# Nanobody substitutions against a phage tail assembly chaperone

The target is a phage tail assembly chaperone. The site considered here is mostly helical, with neighbouring loops, and mixes hydrophobic, polar and charged side chains.

Target sequence: MAAKKLNLKALASSATAGFRTKSVTVAEWEGVAVVLREPSSMAWVEWRQIIKPGEDEAAGKPPSAAQEARRNIDADVVLFIDVLLDEDGQHVFTAEDKELVAGIYGPVHARLLKQALDLSTSPEDAEKKPESQTPNS

Starting nanobody (VHH): QLQLVESGGGLVQAGGSLRLSCTASGSADIMGWFRQGPGKEREFVAVIVGKGGGAYYVDSVKGRFTISRDNAKNTLYLQMNSLKSEDTAVYYCAAYNFRDPEGKFYWGKGTRVTVSS

Modelled complex:
């Protein structure tokens, strides 16, 4: 269609709209291609609610090691679900899948999440090599 | 085990500025600041993610606080401008790493900020 009608709502509502993305191949998943996206603002809102000190700490009772480990897995999962897209740009998992993903969460998922987090920005190159050199000496 | 040491807290007049630092003993995937005011729960202030430094803030500090990170020094900063009395709190540095089977949070001991009117 030579003169595409602007579908602004669809464009702005896309899971990739306004986000940096990266295609990766996941060897552990039979070489499937997925799209990683940087985390959304809403994923960070959910994440911060999970990692804040729990009710046990507020009542003066430290969490058990198991409670702390589960909190950390839940925090990873809400970010992971948000950043993992298929080749069509659709979320592979949804909030309804949180328990499933928590139960299978492992090194592959952590690797993919770290790659997605690295999309947030890359000022590392700017810090490592500023444009100017030492002017004197 | 990641160690976090905060510094830069102190007494400051309302409307003033203060810069907090947090030195980590190693790298972290996520770093951030939380604070605990008198009689309150510890609450989120800001987070910076990845090596590129994408940042997210709680609404009450947007436009006044700036989080940044020097990855070469493993140091996290919080520049706090236009301070208000409600910013009075112990500020905690936090770090999070994904490389364990479950992620792991590390907390500093905190640095006190008092904003006087």
């Amino acid at each position: 269609m030579a003169a595409k009608k602007l579908n602004l709502k669809a464009l702005a509502s896309s899971a990739t709209a306004g986000f940096r993305t990266k295609s990766v191949t996941v060897a552990e998943w039979e070489g499937v291609a997925v799209v990683l996206r940087e985390p959304s603002s809403m994923a960070w809102v959910e994440w911060r609610q999970i990692i804040k000190p729990g009710e046990d700490e507020a009542a003066g009772k430290p969490p058990s090691a198991a409670q702390e480990a589960r909190r950390n897995i839940d925090a990873d999962v809400v970010l992971f679900i948000d950043v993992l897209l298929d080749e069509d740009g659709q979320h592979v998992f949804t909030a309804e899948d949180k328990e499933l993903v928590a139960g299978i969460y492992g090194p592959v998922h952590a690797r993919l999440l770290k790659q997605a987090l690295d999309l947030s920005t890359s000022p590392e190159d700017a810090e490592k090599k500023p444009e100017s050199q030492t002017p004197n000496s | 085990q990641l160690q976090l040491v905060e510094s830069g807290g102190g007494l400051v007049q309302a409307g003033g500025s203060l810069r907090l630092s947090c030195t980590a003993s190693g790298s972290a995937d996520i770093m951030g600041w939380f604070r605990q005011g008198p009689g309150k729960e510890r609450e989120f202030v800001a987070v910076i993610v990845g090596k590129g430094g994408g940042a997210y803030y709680v609404d009450s500090v947007k436009g006044r606080f700036t989080i940044s990170r020097d990855n070469a020094k493993n140091t996290l900063y919080l520049q706090m401008n236009s301070l208000k009395s409600e910013d009075t709190a112990v500020y905690y540095c936090a770090a999070y790493n994904f490389r364990d089977p479950e992620g792991k949070f590390y907390w500093g001991k905190g640095t006190r900020v008092t904003v006087s009117s």

All structures and binding effects described here come from computation rather than measurement. Residues are numbered sequentially along each chain, not by an antibody scheme.

## Round 1: Y56E

Binder Tyr56, just past CDR2, becomes glutamate. The starting design cannot be placed reliably on the target, so its contacts are unknown. How would you describe the impact on binding?

Prediction: Negative, most likely. The variant's placement is also uncertain, so contacts offer no explanation.

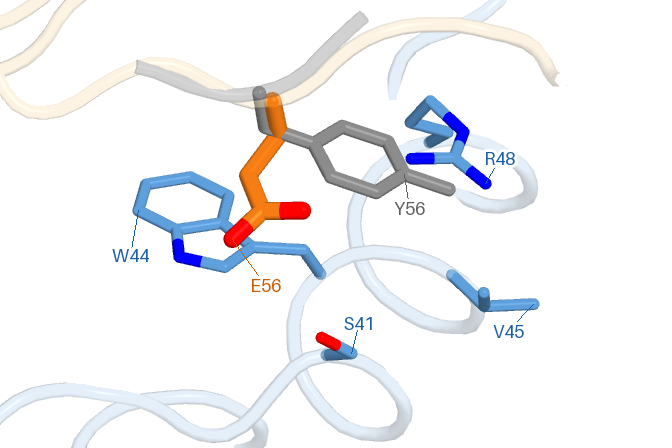
Y56E, with the old side chain gray, the new one orange, and target Ser41, Trp44, Val45 and Arg48 blue. Only one of the repeated predictions is pictured each time, with dashes for its possible hydrogen bonds; the text follows the consensus of the predictions, so the two can differ.

## Round 2: G54N

Binder Gly54, in CDR2, becomes asparagine. True or false: this variant binds less tightly than the running best.

Prediction: True, it is expected to bind less tightly. No dependable structure shows why, though the loop may need glycine's flexibility.

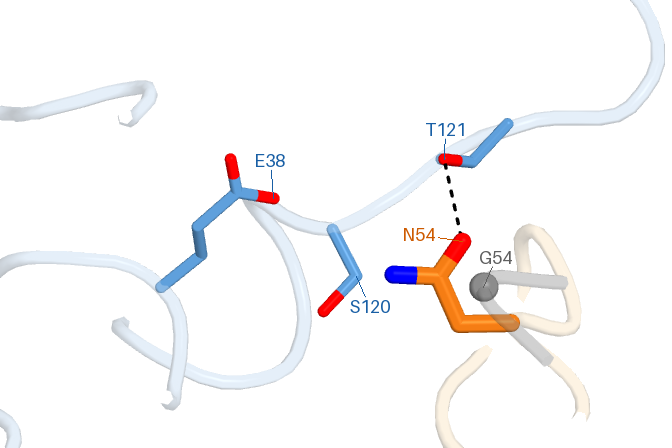
G54N, with target Glu38, Ser120 and Thr121.

## Round 3: Y96F

Binder Tyr96, in CDR3, loses its hydroxyl to become phenylalanine. Is this variant a stronger binder?

Prediction: No, it is modelled as weaker. Its contacts remain unresolved.

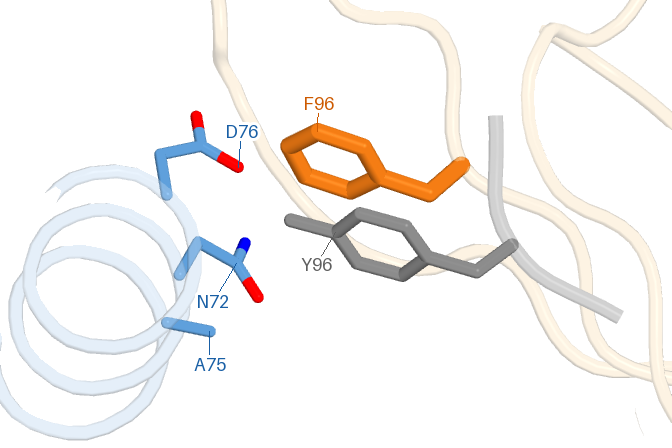
Y96F, with target Asn72, Ala75 and Asp76.

## Round 4: Y96N

The same tyrosine becomes the smaller, polar asparagine. Is this something I'd regret ordering, binding-wise?

Prediction: Not really; computed binding is about unchanged, and the start remains the running best. Polarity may matter more here than the ring, although neither variant gives a trustworthy complex.

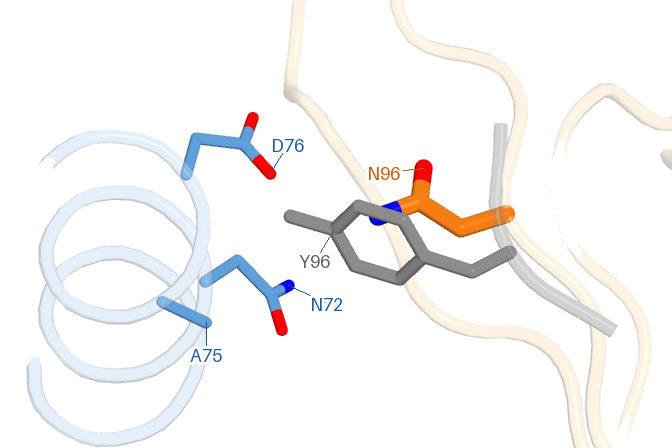
Y96N, with target Asn72, Ala75 and Asp76.

## Round 5: F98L

Binder Phe98, in CDR3 and with unknown contacts, becomes leucine. What happens to affinity?

Prediction: Computed affinity rises sharply, and F98L is carried forward. The nanobody now has a well-defined position, with Leu98 against target Leu113, Lys114 and Leu117. Leucine probably fits this helical surface better than a bulky, rigid ring.

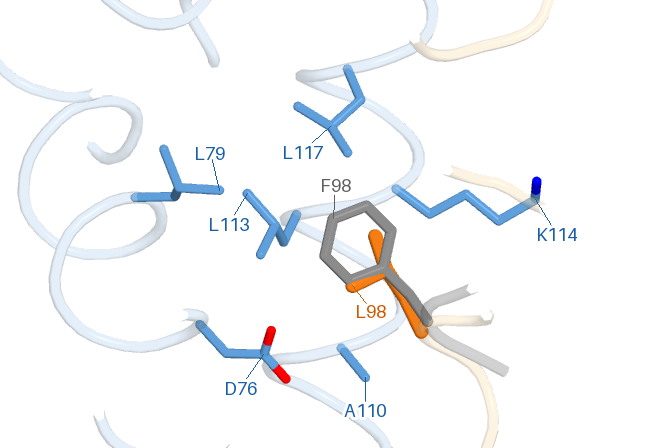
F98L, with target residues including Leu113, Lys114 and Leu117.

## Round 6: G52A

Binder Gly52, in CDR2, shares a backbone-to-backbone hydrogen bond with target Ser122. How would you describe the impact of alanine here?

Prediction: Negative, most likely. Ala52 rests on target Thr121, but the hydrogen bond disappears, and binder Leu98 loses its packing with target Leu117. The new contact apparently cannot repay these losses.

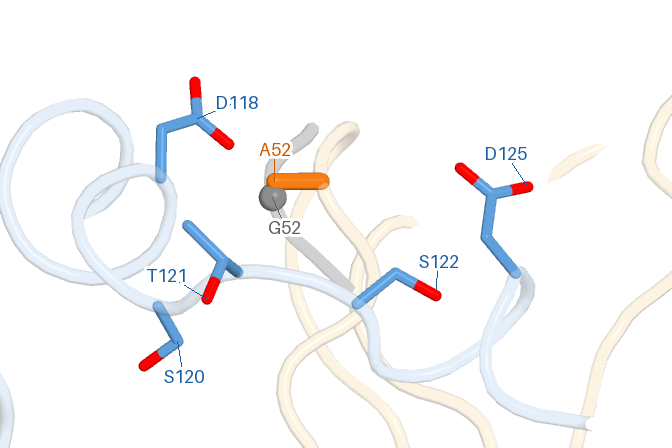
G52A, with target residues including Thr121 and Ser122.

## Round 7: K51N

Binder Lys51, in CDR2, lies against target Asp118 and hydrogen-bonds to it through its own backbone. True or false: asparagine here binds less tightly than the running best.

Prediction: True, modelled binding weakens. Asn51 only grazes target Asp118 and Thr121, and the nanobody shifts. Binder Glu41 gains contact with target Ala58, while binder Gly52 loses its bond to target Ser122. Lysine's length and charge may help anchor the loop.

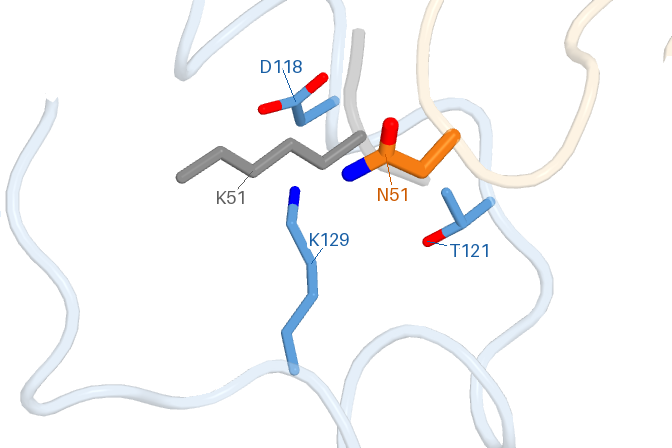
K51N, with target Asp118, Thr121 and Lys129.

## Round 8: D29W

Binder Asp29, in CDR1, forms a salt bridge with target Lys114. Does tryptophan here make a stronger binder?

Prediction: No, a far weaker one is expected. The complex becomes uncertain, plausibly through lost charge pairing, added bulk or both.

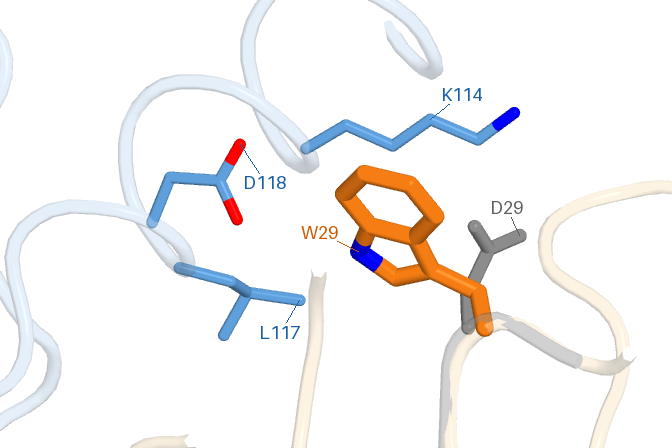
D29W, with target Lys114, Leu117 and Asp118.

## Round 9: D29P

Proline replaces the same salt-bridging aspartate. Would I regret ordering it?

Prediction: Probably; computed binding gets much worse, and no reliable arrangement emerges. Proline is compact, but it lacks the charge and restricts the backbone, and either could contribute.

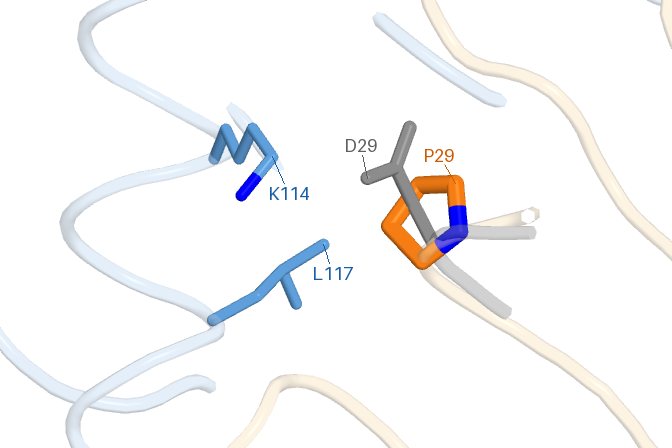
D29P, with target Lys114 and Leu117.

## Round 10: D29Q

Binder Asp29, the partner of target Lys114, now becomes polar, neutral glutamine. What happens to affinity?

Prediction: Modelled affinity falls steeply, again without a dependable placement. Three dissimilar replacements fare alike, suggesting that the negative charge is what matters.

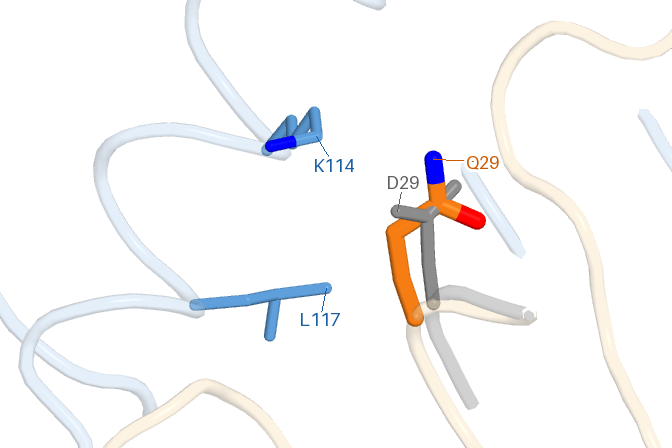
D29Q, with target Lys114 and Leu117.

## Round 11: G52R

Binder Gly52, with its backbone bond to target Ser122, becomes arginine. How would you describe the impact on binding?

Prediction: Positive, most likely, and G52R joins F98L in the running best. Arg52 lies along target Asp118 and Thr121 and hydrogen-bonds to the Asp118 backbone. Reaching further than alanine, it seems to gain enough to offset both the lost Ser122 bond and the nearby positive charge of target Arg20.

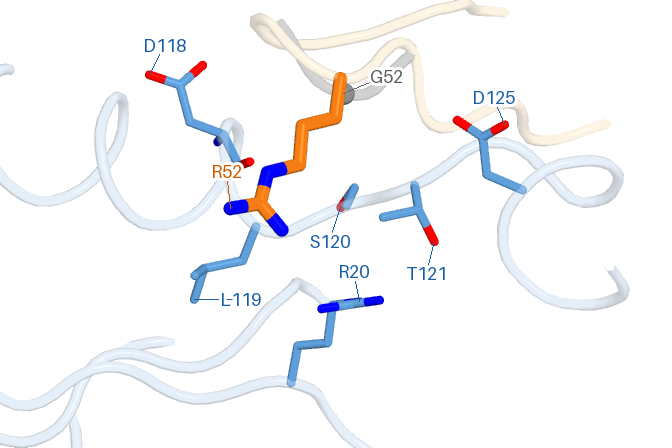
G52R, with target residues including Arg20, Asp118 and Thr121.

## Round 12: G53S

Binder Gly53, in CDR2, only brushes target Ser120, Thr121 and Ser122. True or false: the serine variant binds less tightly than the running best.

Prediction: True, binding is expected to weaken. Ser53 makes only faint contact with target Ser120 and Ser122, and binder Arg52 loses its hydrogen bond to target Asp118. A side chain here may distort the loop.

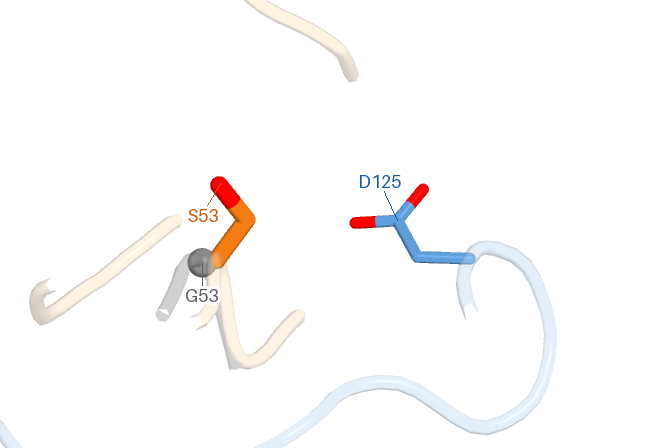
G53S, with target Asp125.

## Round 13: G53L

The same glycine, scarcely in contact with the target, becomes leucine. Is this a stronger binder?

Prediction: No, it is modelled as much weaker. Leu53 merely skims target Thr121, and the bond from binder Arg52 to target Asp118 is again lost. The larger side chain probably disturbs the loop more than serine does.

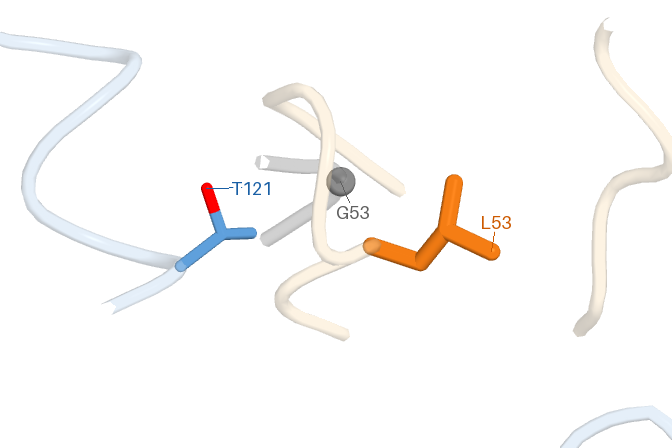
G53L, with target Thr121.

## Round 14: G54D

Binder Gly54, whose backbone hydrogen-bonds to that of target Ser120, becomes aspartate. Is this an order I'd regret?

Prediction: Probably; expected binding gets far worse, and the nanobody loses its defined position. Asparagine also hurts here, so the cause may be losing glycine as well as adding charge.

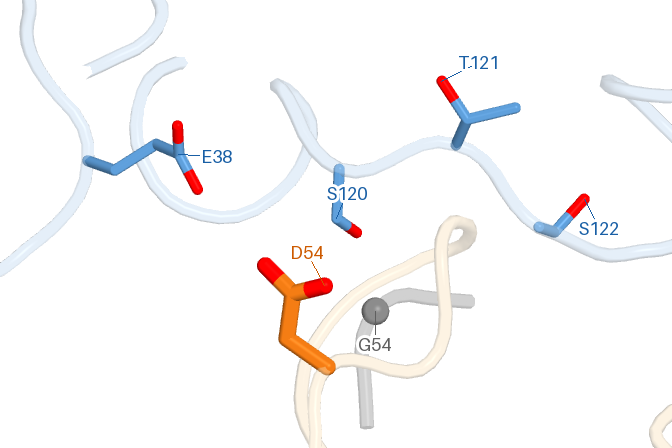
G54D, with target Glu38, Ser120, Thr121 and Ser122.

## Round 15: R52I

Binder Arg52 sits near target Arg20, touches target Asp118 and Thr121, and bonds to the Asp118 backbone. What happens to affinity when isoleucine is introduced?

Prediction: Computed affinity drops sharply, leaving no reliable contacts to inspect. A branched hydrocarbon presumably cannot match arginine's reach and polar interactions.

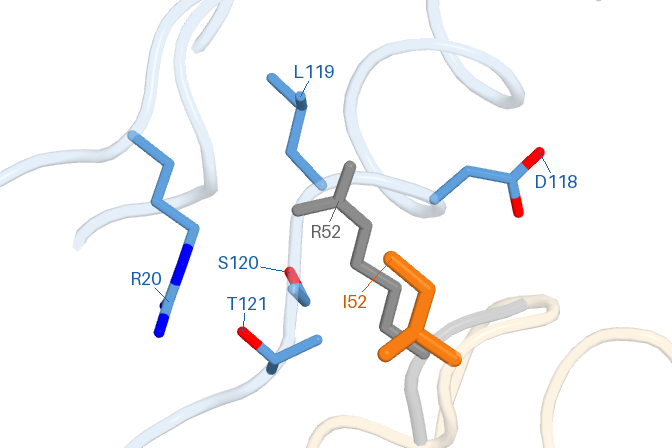
R52I, with target residues including Arg20, Asp118 and Thr121.

## Round 16: G103Y

Binder Gly103, in CDR3, hydrogen-bonds through its backbone to target Asn72. How would you describe the impact of tyrosine here?

Prediction: Strongly positive, most likely, and G103Y is carried forward. Tyr103 keeps that bond and nestles against target Ala69, Ile73 and Tyr105. Binder Phe105 gains contact with target Asn72, while binder Glu41 loses a salt bridge to target Lys52. Covering a largely hydrophobic patch probably outweighs that loss.

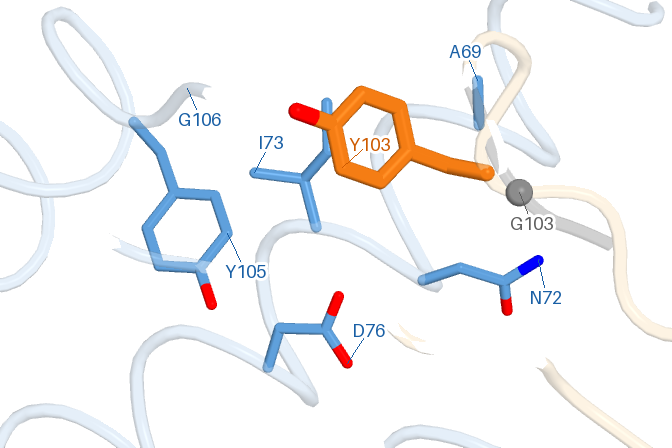
G103Y, with target residues including Ala69, Asn72, Ile73 and Tyr105.

## Round 17: Y56V

Binder Tyr56 now rests against target Trp44 and hydrogen-bonds to target Ser120. True or false: the valine variant binds less tightly than the running best.

Prediction: False; modelled binding is roughly equal, and the running best keeps tyrosine. Val56 retains the Trp44 contact without the hydrogen bond. Hydrophobic contact thus seems the main requirement, consistent with glutamate's earlier poor showing.

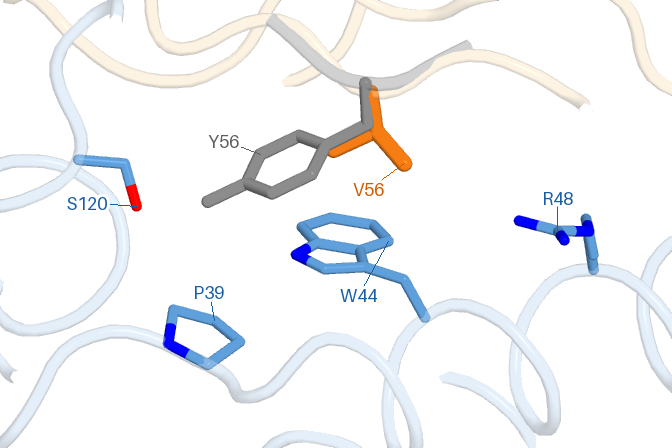
Y56V, with target Pro39, Trp44, Arg48 and Ser120.

## F98L + G52R + G103Y

The overall best design carries these three substitutions and is predicted to bind far better than the start.

Final sequence: QLQLVESGGGLVQAGGSLRLSCTASGSADIMGWFRQGPGKEREFVAVIVGKRGGAYYVDSVKGRFTISRDNAKNTLYLQMNSLKSEDTAVYYCAAYNLRDPEYKFYWGKGTRVTVSS

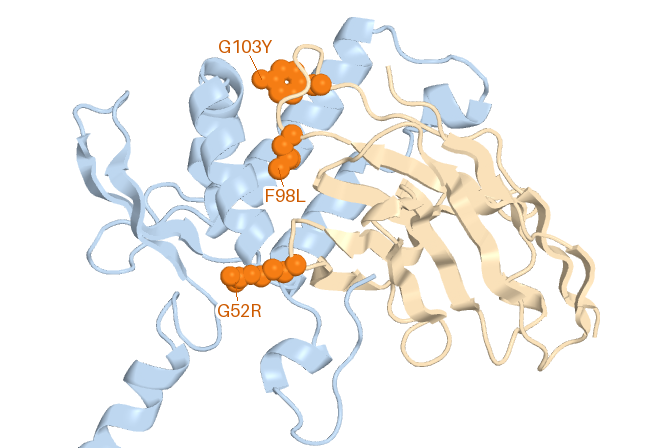
The final complex, with the target pale blue, the binder pale orange and the side chains from F98L + G52R + G103Y as orange spheres.

What does this target want from a binder? The predictions favor well-fitted hydrophobic side chains on its helices: leucine at binder position 98 against target Leu113 and Leu117, and tyrosine at binder position 103 against target Ala69 and Ile73. Binder Ile30, Phe34, Phe44, Val47, Val49 and Phe105 together cover target Trp44 and Trp47, though no round varies them. Binder position 56 accepts tyrosine or valine.

Among polar contacts, the predictions favor binder Asp29 opposite target Lys114, binder Lys51 beside target Asp118, and a hydrogen-bonding side chain at binder position 96, where tyrosine engages target Asp76. Binder position 52 does best with arginine, which still touches target Thr121 in the final model, although its Asp118 bond no longer appears.

The predictions argue against neutralizing binder Asp29, shortening binder Lys51 or Arg52, and placing glutamate at binder position 56 or phenylalanine at 96 or 98. They also favor leaving binder Gly53 and Gly54 free of side chains, where CDR2 meets the target's backbone.